The target is a four-helix bundle protein of the ClbS/DfsB family from Actinomycetes, and the sequence shown may be a single domain of it. Its binding site spans several helices and loops, mixing aromatic side chains with small polar and charged ones.

Target sequence: MKAMARPRTKAELLDAASAQYRKLEQLVASMGAPMQEATFSFTGDRKHVEPHWRRDRDLRDVLAHLHSWQRMLVDWVSANRAGSPRPFLPDGYHWRTTPALNQRIWAEYQDMSLERVSAMLAESHADVLALIEGFSDEELFTKAYFSWTGTTSLGSYCVSATSSHYDWALKKLRVHMAMA

Starting minibinder, 63 residues: MRRLSRPVTEAEAAAIQRAIDANGPFFDLPPNVLKILEGFSEEEIEEIAIDHDSKDGEDFLPR

Structure prediction before any mutation:
């Protein structure tokens, strides 16, 4: 694997988010329509046993997962900046219970087409980039700069919702491609 | 700079790192990692979940 440092500046964050999103688009385009719609074969794979390998059944599920976390990020930042403080995770969820949240997210998109979810991801990706552009490097990467980011930084949330999450998706989809 | 509520062993740190690598951000933690995190505050777990490569030389992600 090529060593890729986690972004630590606004410029690095924007570059990584854009580059990894483009790689995701290119990988998806390379699949062809049958592969894009295919159900994953992960349920028999003893090397990939983590819950997300079992949860996500196809490309649509992966893209919906990416989109939903980006929407949560955008809505959370917007709410706090408007003076309506709230935590990042929805009511009833904690970082220890994110598997349950991720399963709920999965369930929310089951009636949506791949085309629809792809468009939703493109929109939320653009919204996250626009959000990042609206903050200074200091606002993004000084830990605890905002009271609502706790002991970490807004930039780290943005890295997690973009380049790091895209890397996770790329890994999963490359396994799918290799198994087909 | 925030310190964890208790020290973790090298084996525990490795288990957390493997879980982060295997699950990506916003992750589904496996039971063995949830057990390790049992003694940590929600804020500490949030830091692990969001800023997993930022633990100043004492990170769960030493490289």
């Amino acid at each position: 694997m090529k060593a890729m440092a986690r972004p630590r500046t606004k410029a690095e964050l924007l570059d990584a988010a854009s580059a990894q999103y483009r790689k995701l688009e290119q990988l998806v385009a390379s699949m062809g329509a049958p592969m894009q719609e295919a159900t994953f074969s992960f349920t028999g794979d003893r090397k990939h046993v983590e819950p997300h390998w079992r949860r996500d059944r196809d490309l649509r599920d992966v893209l919906a997962h990416l989109h939903s976390w980006q929407r949560m990020l955008v809505d959370w930042v917007s709410a706090n900046r408007a003076g309506s403080p709230r935590p990042f995770l929805p009511d009833g969820y904690h970082w220890r219970t994110t598997p349950a949240l991720n399963q709920r997210i999965w369930a929310e998109y089951q009636d949506m087409s791949l085309e629809r979810v792809s468009a939703m991801l493109a929109e939320s990706h653009a919204d996250v980039l626009a959000l990042i552009e609206g903050f200074s490097d200091e606002e993004l990467f000084t830990k605890a700069y905002f009271s609502w980011t706790g002991t970490t930084s807004l930039g780290s949330y943005c890295v997690s919702a973009t380049s790091s999450h895209y890397d996770w998706a790329l890994k999963k989809l490359r396994v799918h491609m290799a198994m087909a | 700079m925030r310190r964890l509520s208790r020290p973790v062993t090298e084996a525990e740190a490795a288990a957390i790192q493997r879980a982060i690598d295997a699950n990506g951000p916003f992750f589904d933690l496996p039971p063995n990692v949830l057990k390790i995190l049992e003694g940590f505050s929600e804020e500490e777990i949030e830091e692990i979940a969001i800023d997993h490569d930022s633990k100043d030389g004492e990170d769960f992600l030493p490289r």

All structures and binding effects described here are computed predictions, not laboratory measurements.

At the start, a binder loop sets Pro25 against target Ser160, Ser164 and His165, and Phe26 among target Trp69, Phe88, Trp95 and His165. The binder's third helix runs past target Trp95 and Tyr157 toward Lys143 and Arg6. Each round edits the baseline, meaning the best design so far, and is judged against it.

Q: Does tyrosine in place of Glu42 reduce the binder's predicted affinity for the target?

A: Yes, it reduces it greatly, and the baseline stays. In the binder's third helix, Glu42 lies against target His94 and Trp95 and hydrogen bonds to the Trp95 backbone. The variant cannot be placed reliably on the target, so its contacts are unknown. A bulky ring may be unable to fit there and keep that bond.

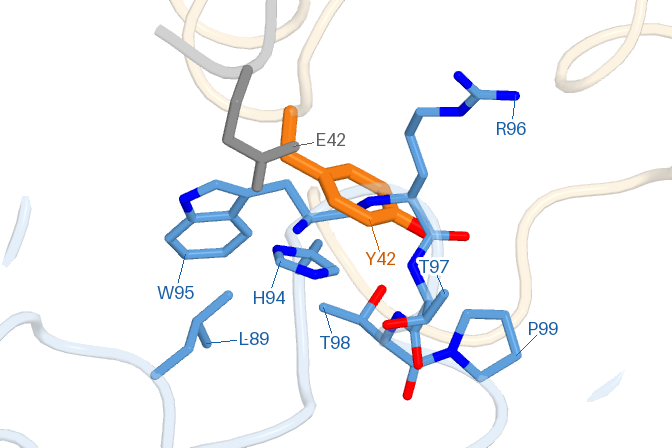
Tyrosine in place of Glu42, overlaid on the earlier pose near target His94, Trp95 and Arg96, with the old side chain gray, the new one orange and target residues blue. Dashes in these pictures mark polar contacts in a single prediction; some don't hold up in repeat predictions, and the text doesn't count them.

Q: What is the predicted binding consequence of glutamate in place of Asp28?

A: None. Both acids, at this binder loop position, touch target Pro51 and Pro99, form a salt bridge with Arg55 and hydrogen bond to Asn102. The longer glutamate also bonds to the backbone of target His52, without evident benefit. The baseline keeps Asp28.

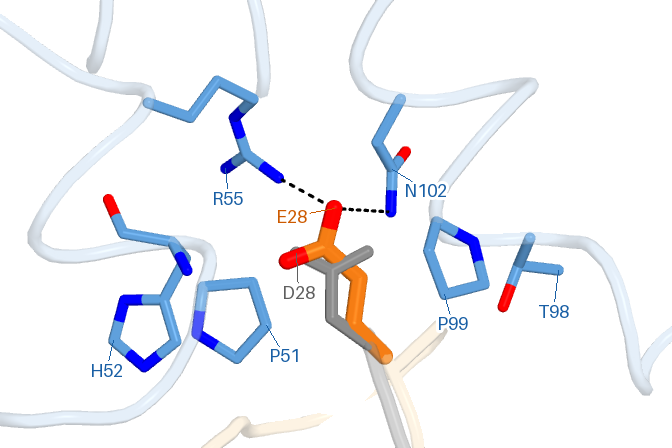
Glutamate in place of Asp28, with target Pro51, His52, Arg55, Pro99 and Asn102.

Q: Do glycine in place of Lys55 and methionine in place of Asp59 cost us anything in binding?

A: No, the design gains predicted binding, and both edits enter the baseline. Neither binder position, 55 in a loop or 59 in the fourth helix, holds a lasting contact with the target before or after. Elsewhere, binder Leu34 leaves target Arg96. The contacts do not explain the gain, and neither edit can be credited alone.

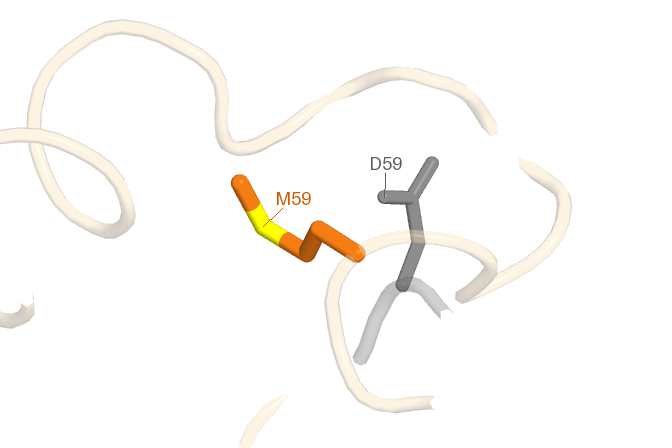
Methionine in place of Asp59, with no target residue near enough to draw.

Q: Does alanine in place of Asp51 disrupt the binder's association with the target?

A: No, it is predicted to promote association, and it is carried forward. In the third helix, Asp51 forms a salt bridge with target Lys143 and a hydrogen bond with Ser156, whereas alanine only grazes target Thr152. Burying a carboxylate means stripping away its water, and those bonds may not repay that cost.

Shifts elsewhere could also matter. Binder Leu34 returns to target Arg96 and binder Glu46 gains a hydrogen bond to target Trp95, while the losses include a salt bridge from binder Glu47 to target Lys143.

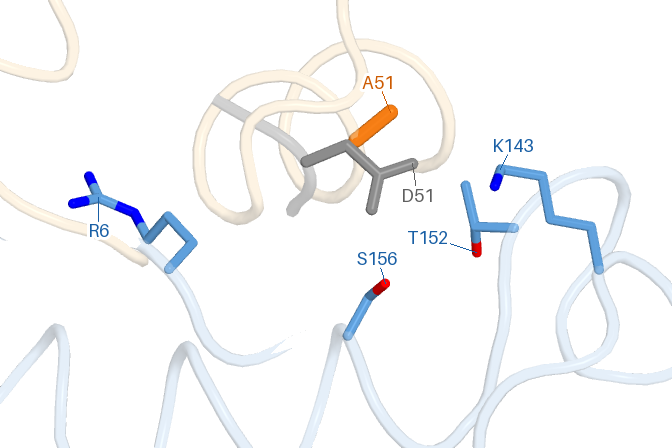
Alanine in place of Asp51, with target Arg6, Lys143, Thr152 and Ser156.

Q: Is serine in place of Ala51 a neutral change as far as binding goes?

A: No, it is predicted to be highly detrimental, so Ala51 stays. The new hydroxyl hydrogen bonds to target Thr152, and binder Ile50 gains contacts with target Arg6 and Trp95. However, binder Glu46 loses its bond to target Trp95 and its packing against Tyr157. Since alanine outperforms both serine and aspartate, this spot seems to prefer a small nonpolar group.

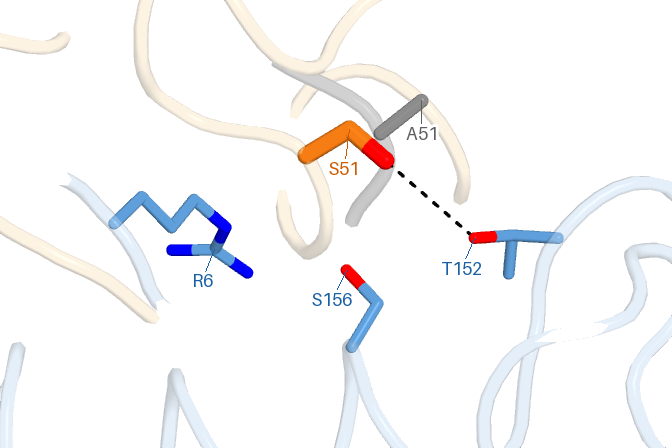
Serine in place of Ala51, with target Arg6, Thr152 and Ser156.

Q: Can glutamine in place of Asp56 be regarded as beneficial for engagement of the target?

A: No, it is predicted to be inconsequential, and Asp56 remains. This fourth-helix aspartate forms salt bridges with target Arg8 and Lys143, while the uncharged glutamine hydrogen bonds to Lys143. A neutral polar contact apparently serves about as well as the charge pairs.

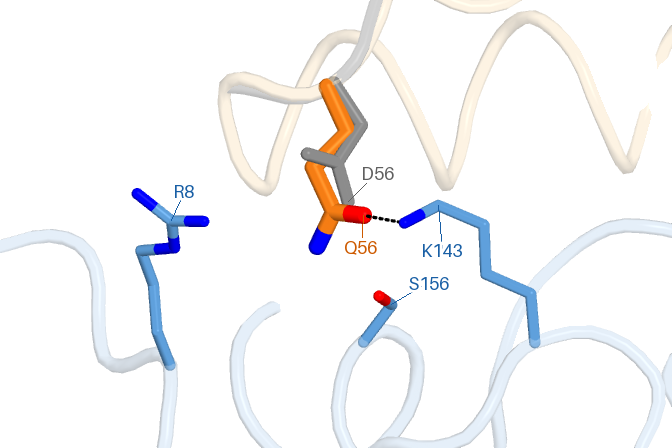
Glutamine in place of Asp56, with target Arg8, Lys143 and Ser156.

Q: Does alanine in place of Asp53 reduce the binder's affinity for the target?

A: No, it raises the predicted affinity and joins the baseline. In the third helix, Asp53 hydrogen bonds to target Ser160 and Ser164 and, through its backbone, to Arg6. Alanine uses only its backbone, bonding to target Ser164. Meanwhile binder Ser54 settles against target Val159, and binder Asp56 trades target Arg8 for Arg6. Removing the carboxylate may let this stretch sit more comfortably.

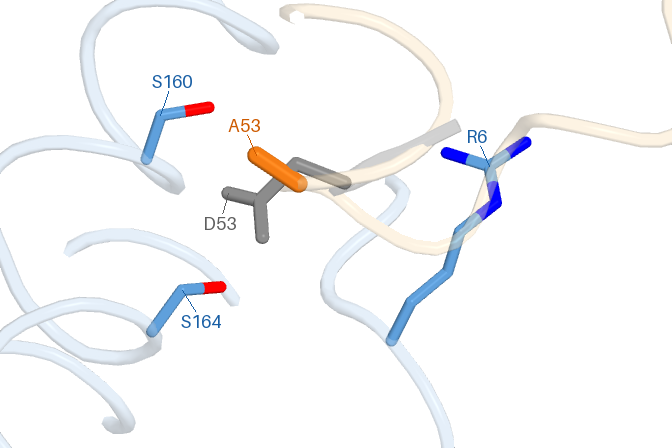
Alanine in place of Asp53, with target Arg6, Ser160 and Ser164.

Q: What is the predicted binding consequence of proline in place of Asp21 together with isoleucine in place of Glu38?

A: Decline. The drop is large, and neither edit is kept. Binder Asp21, in the first helix, only brushes target Lys171, and binder Glu38, in the second, only brushes target Arg96. The variant has no dependable bound structure. Proline lacks the backbone NH that a helix relies on and may distort the binder, but the two edits cannot be separated.

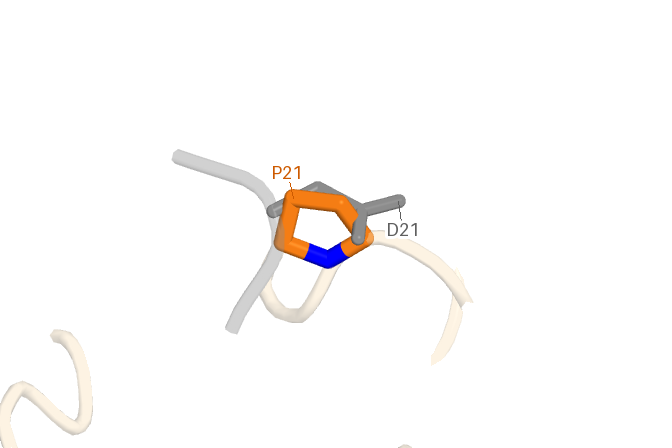
Proline in place of Asp21, with no target residue within drawing range.

Q: Does aspartate in place of Glu42 cost us anything in binding?

A: No cost; predicted binding holds, and the baseline keeps Glu42. The shorter acid gives up packing against target Trp95 but still touches His94 and bonds to the Trp95 backbone. Set beside the tyrosine result, this suggests that a modestly sized hydrogen bond acceptor matters more than its exact length.

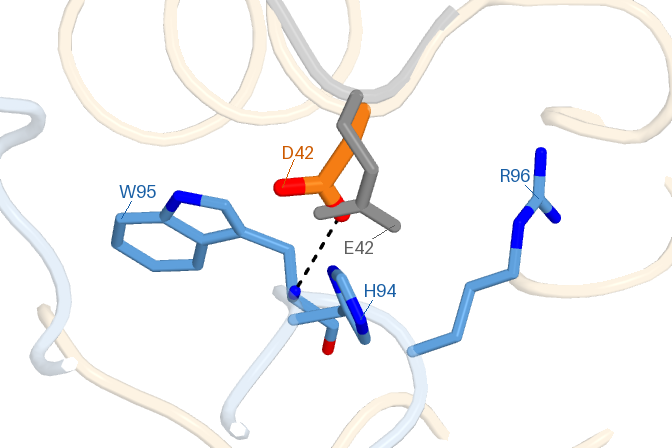
Aspartate in place of Glu42, with target His94, Trp95 and Arg96.

Q: Do asparagine in place of Glu47 and methionine in place of Ile50 disrupt association with the target?

A: No, modelled association is essentially unaffected, and the baseline stands. Both edits lie in the third helix. Asparagine keeps a hydrogen bond to target Thr151 but loses glutamate's packing against Gly150 and Thr151. Methionine stays on target Tyr157, exchanging Thr152 and Ser156 for Ser160. Either both edits are tolerated or their effects offset each other.

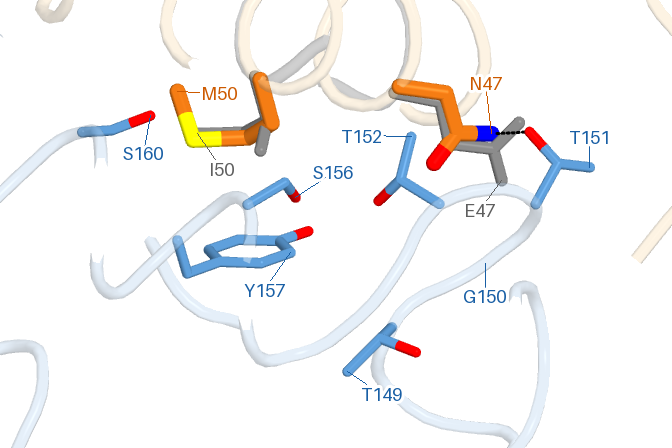
Asparagine in place of Glu47 and methionine in place of Ile50, with target Gly150, Thr151, Thr152, Ser156, Tyr157 and Ser160.

Q: Is serine in place of Glu58 neutral as far as binding goes?

A: Yes, it is predicted to be neutral, and it is not adopted. Neither residue makes a persistent target contact from this fourth-helix position, which probably explains the tolerance. Binder Ile50 picks up contact with target Trp95, to no clear effect.

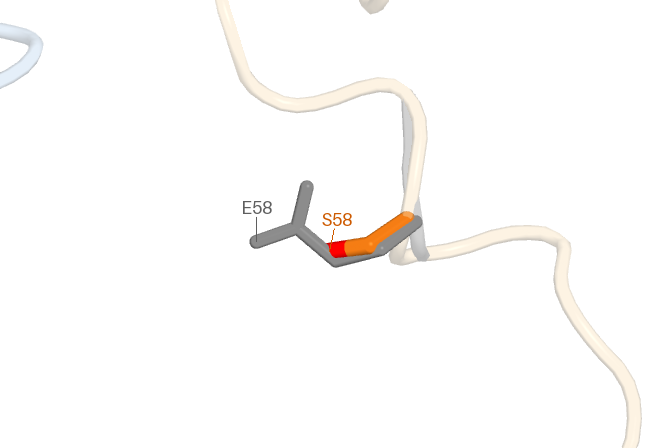
Serine in place of Glu58, with no target residue close enough to show.

Q: Can phenylalanine in place of Asn23, with glutamine in place of Glu47, be regarded as beneficial for engagement?

A: No, the pair is predicted to be severely detrimental, and the baseline is unchanged. Binder Asn23, in the first helix, rests against target Glu50 and His52, and its backbone bonds to Trp168. Binder Glu47 engages target Gly150 and Thr151. The variant's placement is too uncertain to read contacts from. The earlier tolerance of an amide at position 47 casts suspicion on the bulky phenylalanine, though no round isolates it.

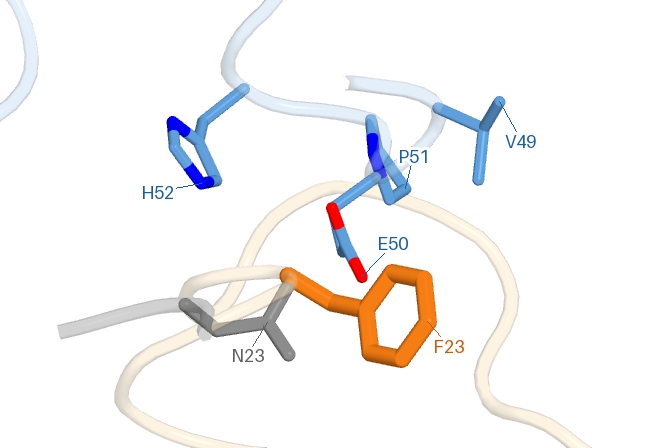
Phenylalanine in place of Asn23, overlaid on the earlier pose near target Val49, Glu50, Pro51 and His52.

Q: Does glycine in place of Arg2 reduce the binder's affinity?

A: No, it leaves predicted affinity about as it is, and Arg2 stays. Either residue only skims target Thr151 from a loop at the start of the binder, so the long, charged side chain seems to contribute little.

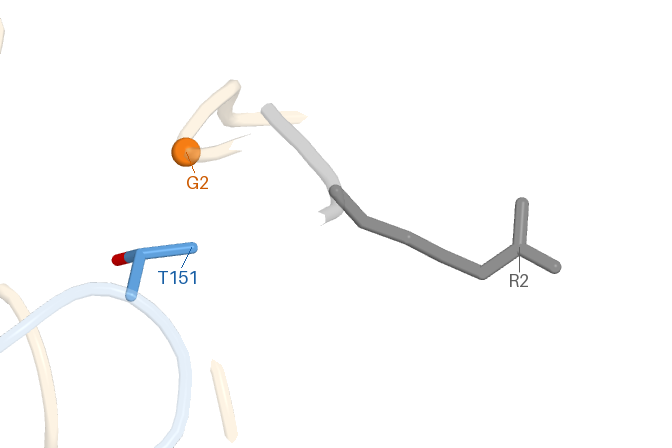
Glycine in place of Arg2 near target Thr151, with the old binder overlaid on the new pose.

Q: What verdict describes the predicted binding consequence of glycine in place of Phe27?

A: Improvement. Glycine enters the baseline. This binder loop residue bonds to target Thr98 through its backbone, so the bond survives removal of the ring. Binder Leu29 and Ile50 now lie against target Trp95, although binder Asn23 loses target His52 and Trp168, and binder Asp28 loses its bond to target Asn102. Glycine's backbone freedom may allow a better fit around target Trp95.

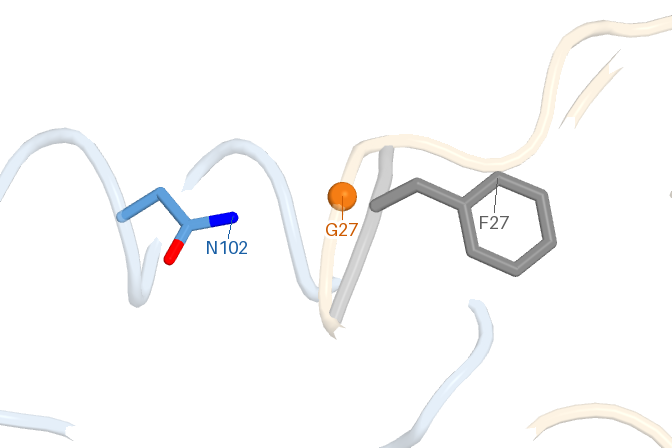
Glycine in place of Phe27, with target Asn102.

Q: Does tyrosine in place of Leu37 cost us anything in binding?

A: No, computed binding holds level, and Leu37 is retained. From the second helix, leucine makes only glancing contact with target Arg96, while tyrosine bonds to it through the binder backbone. Target Trp95 gains contact with binder Phe26 but loses binder Leu29 and Ile50, so gains and losses plausibly cancel.

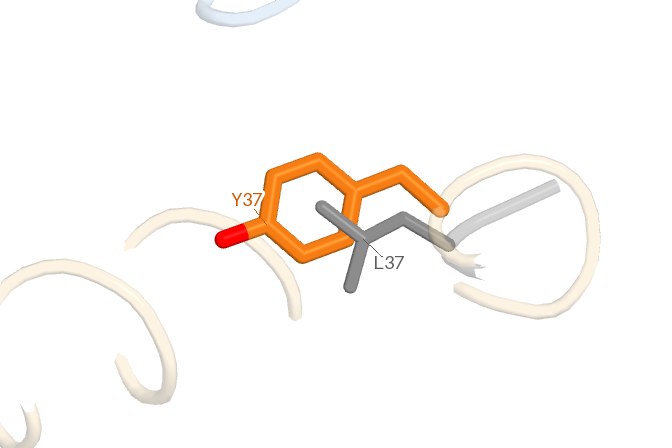
Tyrosine in place of Leu37, with no target residue near enough to appear.

Q: Does phenylalanine in place of Asp28 disrupt association with the target?

A: No, association is expected to be about the same, and Asp28 stays. In this baseline the aspartate simply leans on target Pro51 and Pro99, and phenylalanine does likewise. With glutamate also tolerated earlier, this loop position appears not to depend on charge or a particular size.

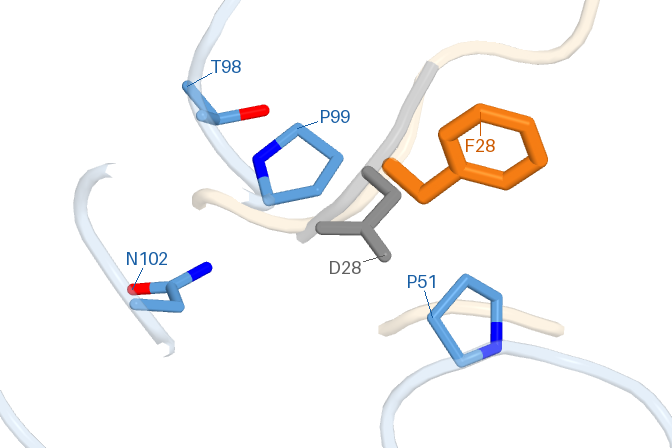
Phenylalanine in place of Asp28, with target Pro51, Thr98, Pro99 and Asn102.

Q: Is glutamine in place of Glu46 a neutral change for binding?

A: Yes, the prediction is neutral, and Glu46 remains. Both side chains reach from the third helix to target Phe88, Trp95 and Tyr157, hydrogen bonding to the latter two. Shape and hydrogen bonding, which the amide preserves, seem to matter more than charge.

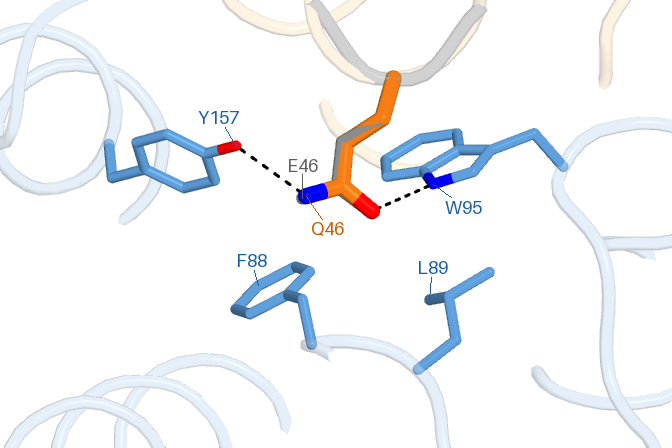
Glutamine in place of Glu46, with target Phe88, Leu89, Trp95 and Tyr157.

The best design overall is the baseline reached with glycine in place of Phe27. It also carries alanine in place of both Asp51 and Asp53, glycine in place of Lys55 and methionine in place of Asp59. It is predicted to bind far better than the start, and its interface is modelled with confidence.

Final sequence: MRRLSRPVTEAEAAAIQRAIDANGPFGDLPPNVLKILEGFSEEEIEEIAIAHASGDGEMFLPR

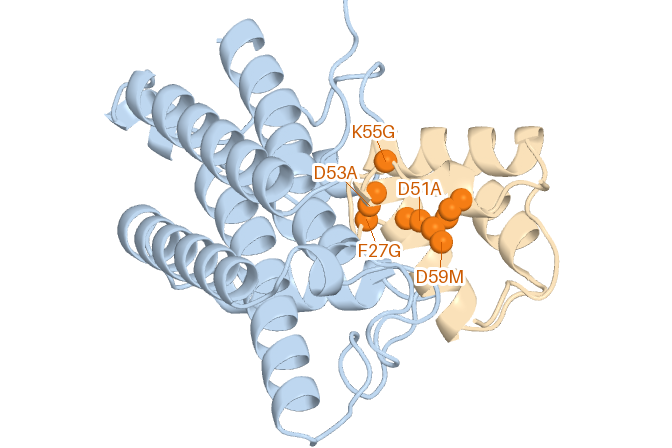
The whole final complex, with the target pale blue, the binder pale orange and side chains that differ from the start as orange spheres.

The predictions favor a binder that covers the target's aromatic patch with a loop and a helix. In the binder loop, Pro25 and Phe26 supply nonpolar packing, though neither is varied, and glycine suits position 27. Binder Leu29, Ile45, Ala49 and Ile50 gather around target Trp95. Along the binder's third helix, the favored choices are an acid of either length at 42, glutamate or glutamine at 46, and alanine at 51 and 53, with a polar residue at 47 meeting target Thr151. Farther on, binder Asp56 and Met59 both reach target Lys143 in the final model.

The predictions argue against tyrosine at binder position 42, aspartate or serine at 51 and aspartate at 53, as well as proline at 21 paired with isoleucine at 38, and phenylalanine at 23 paired with glutamine at 47. Near the target's serine and threonine patch, they favor small nonpolar side chains at 51 and 53 even when a polar one offers extra hydrogen bonds.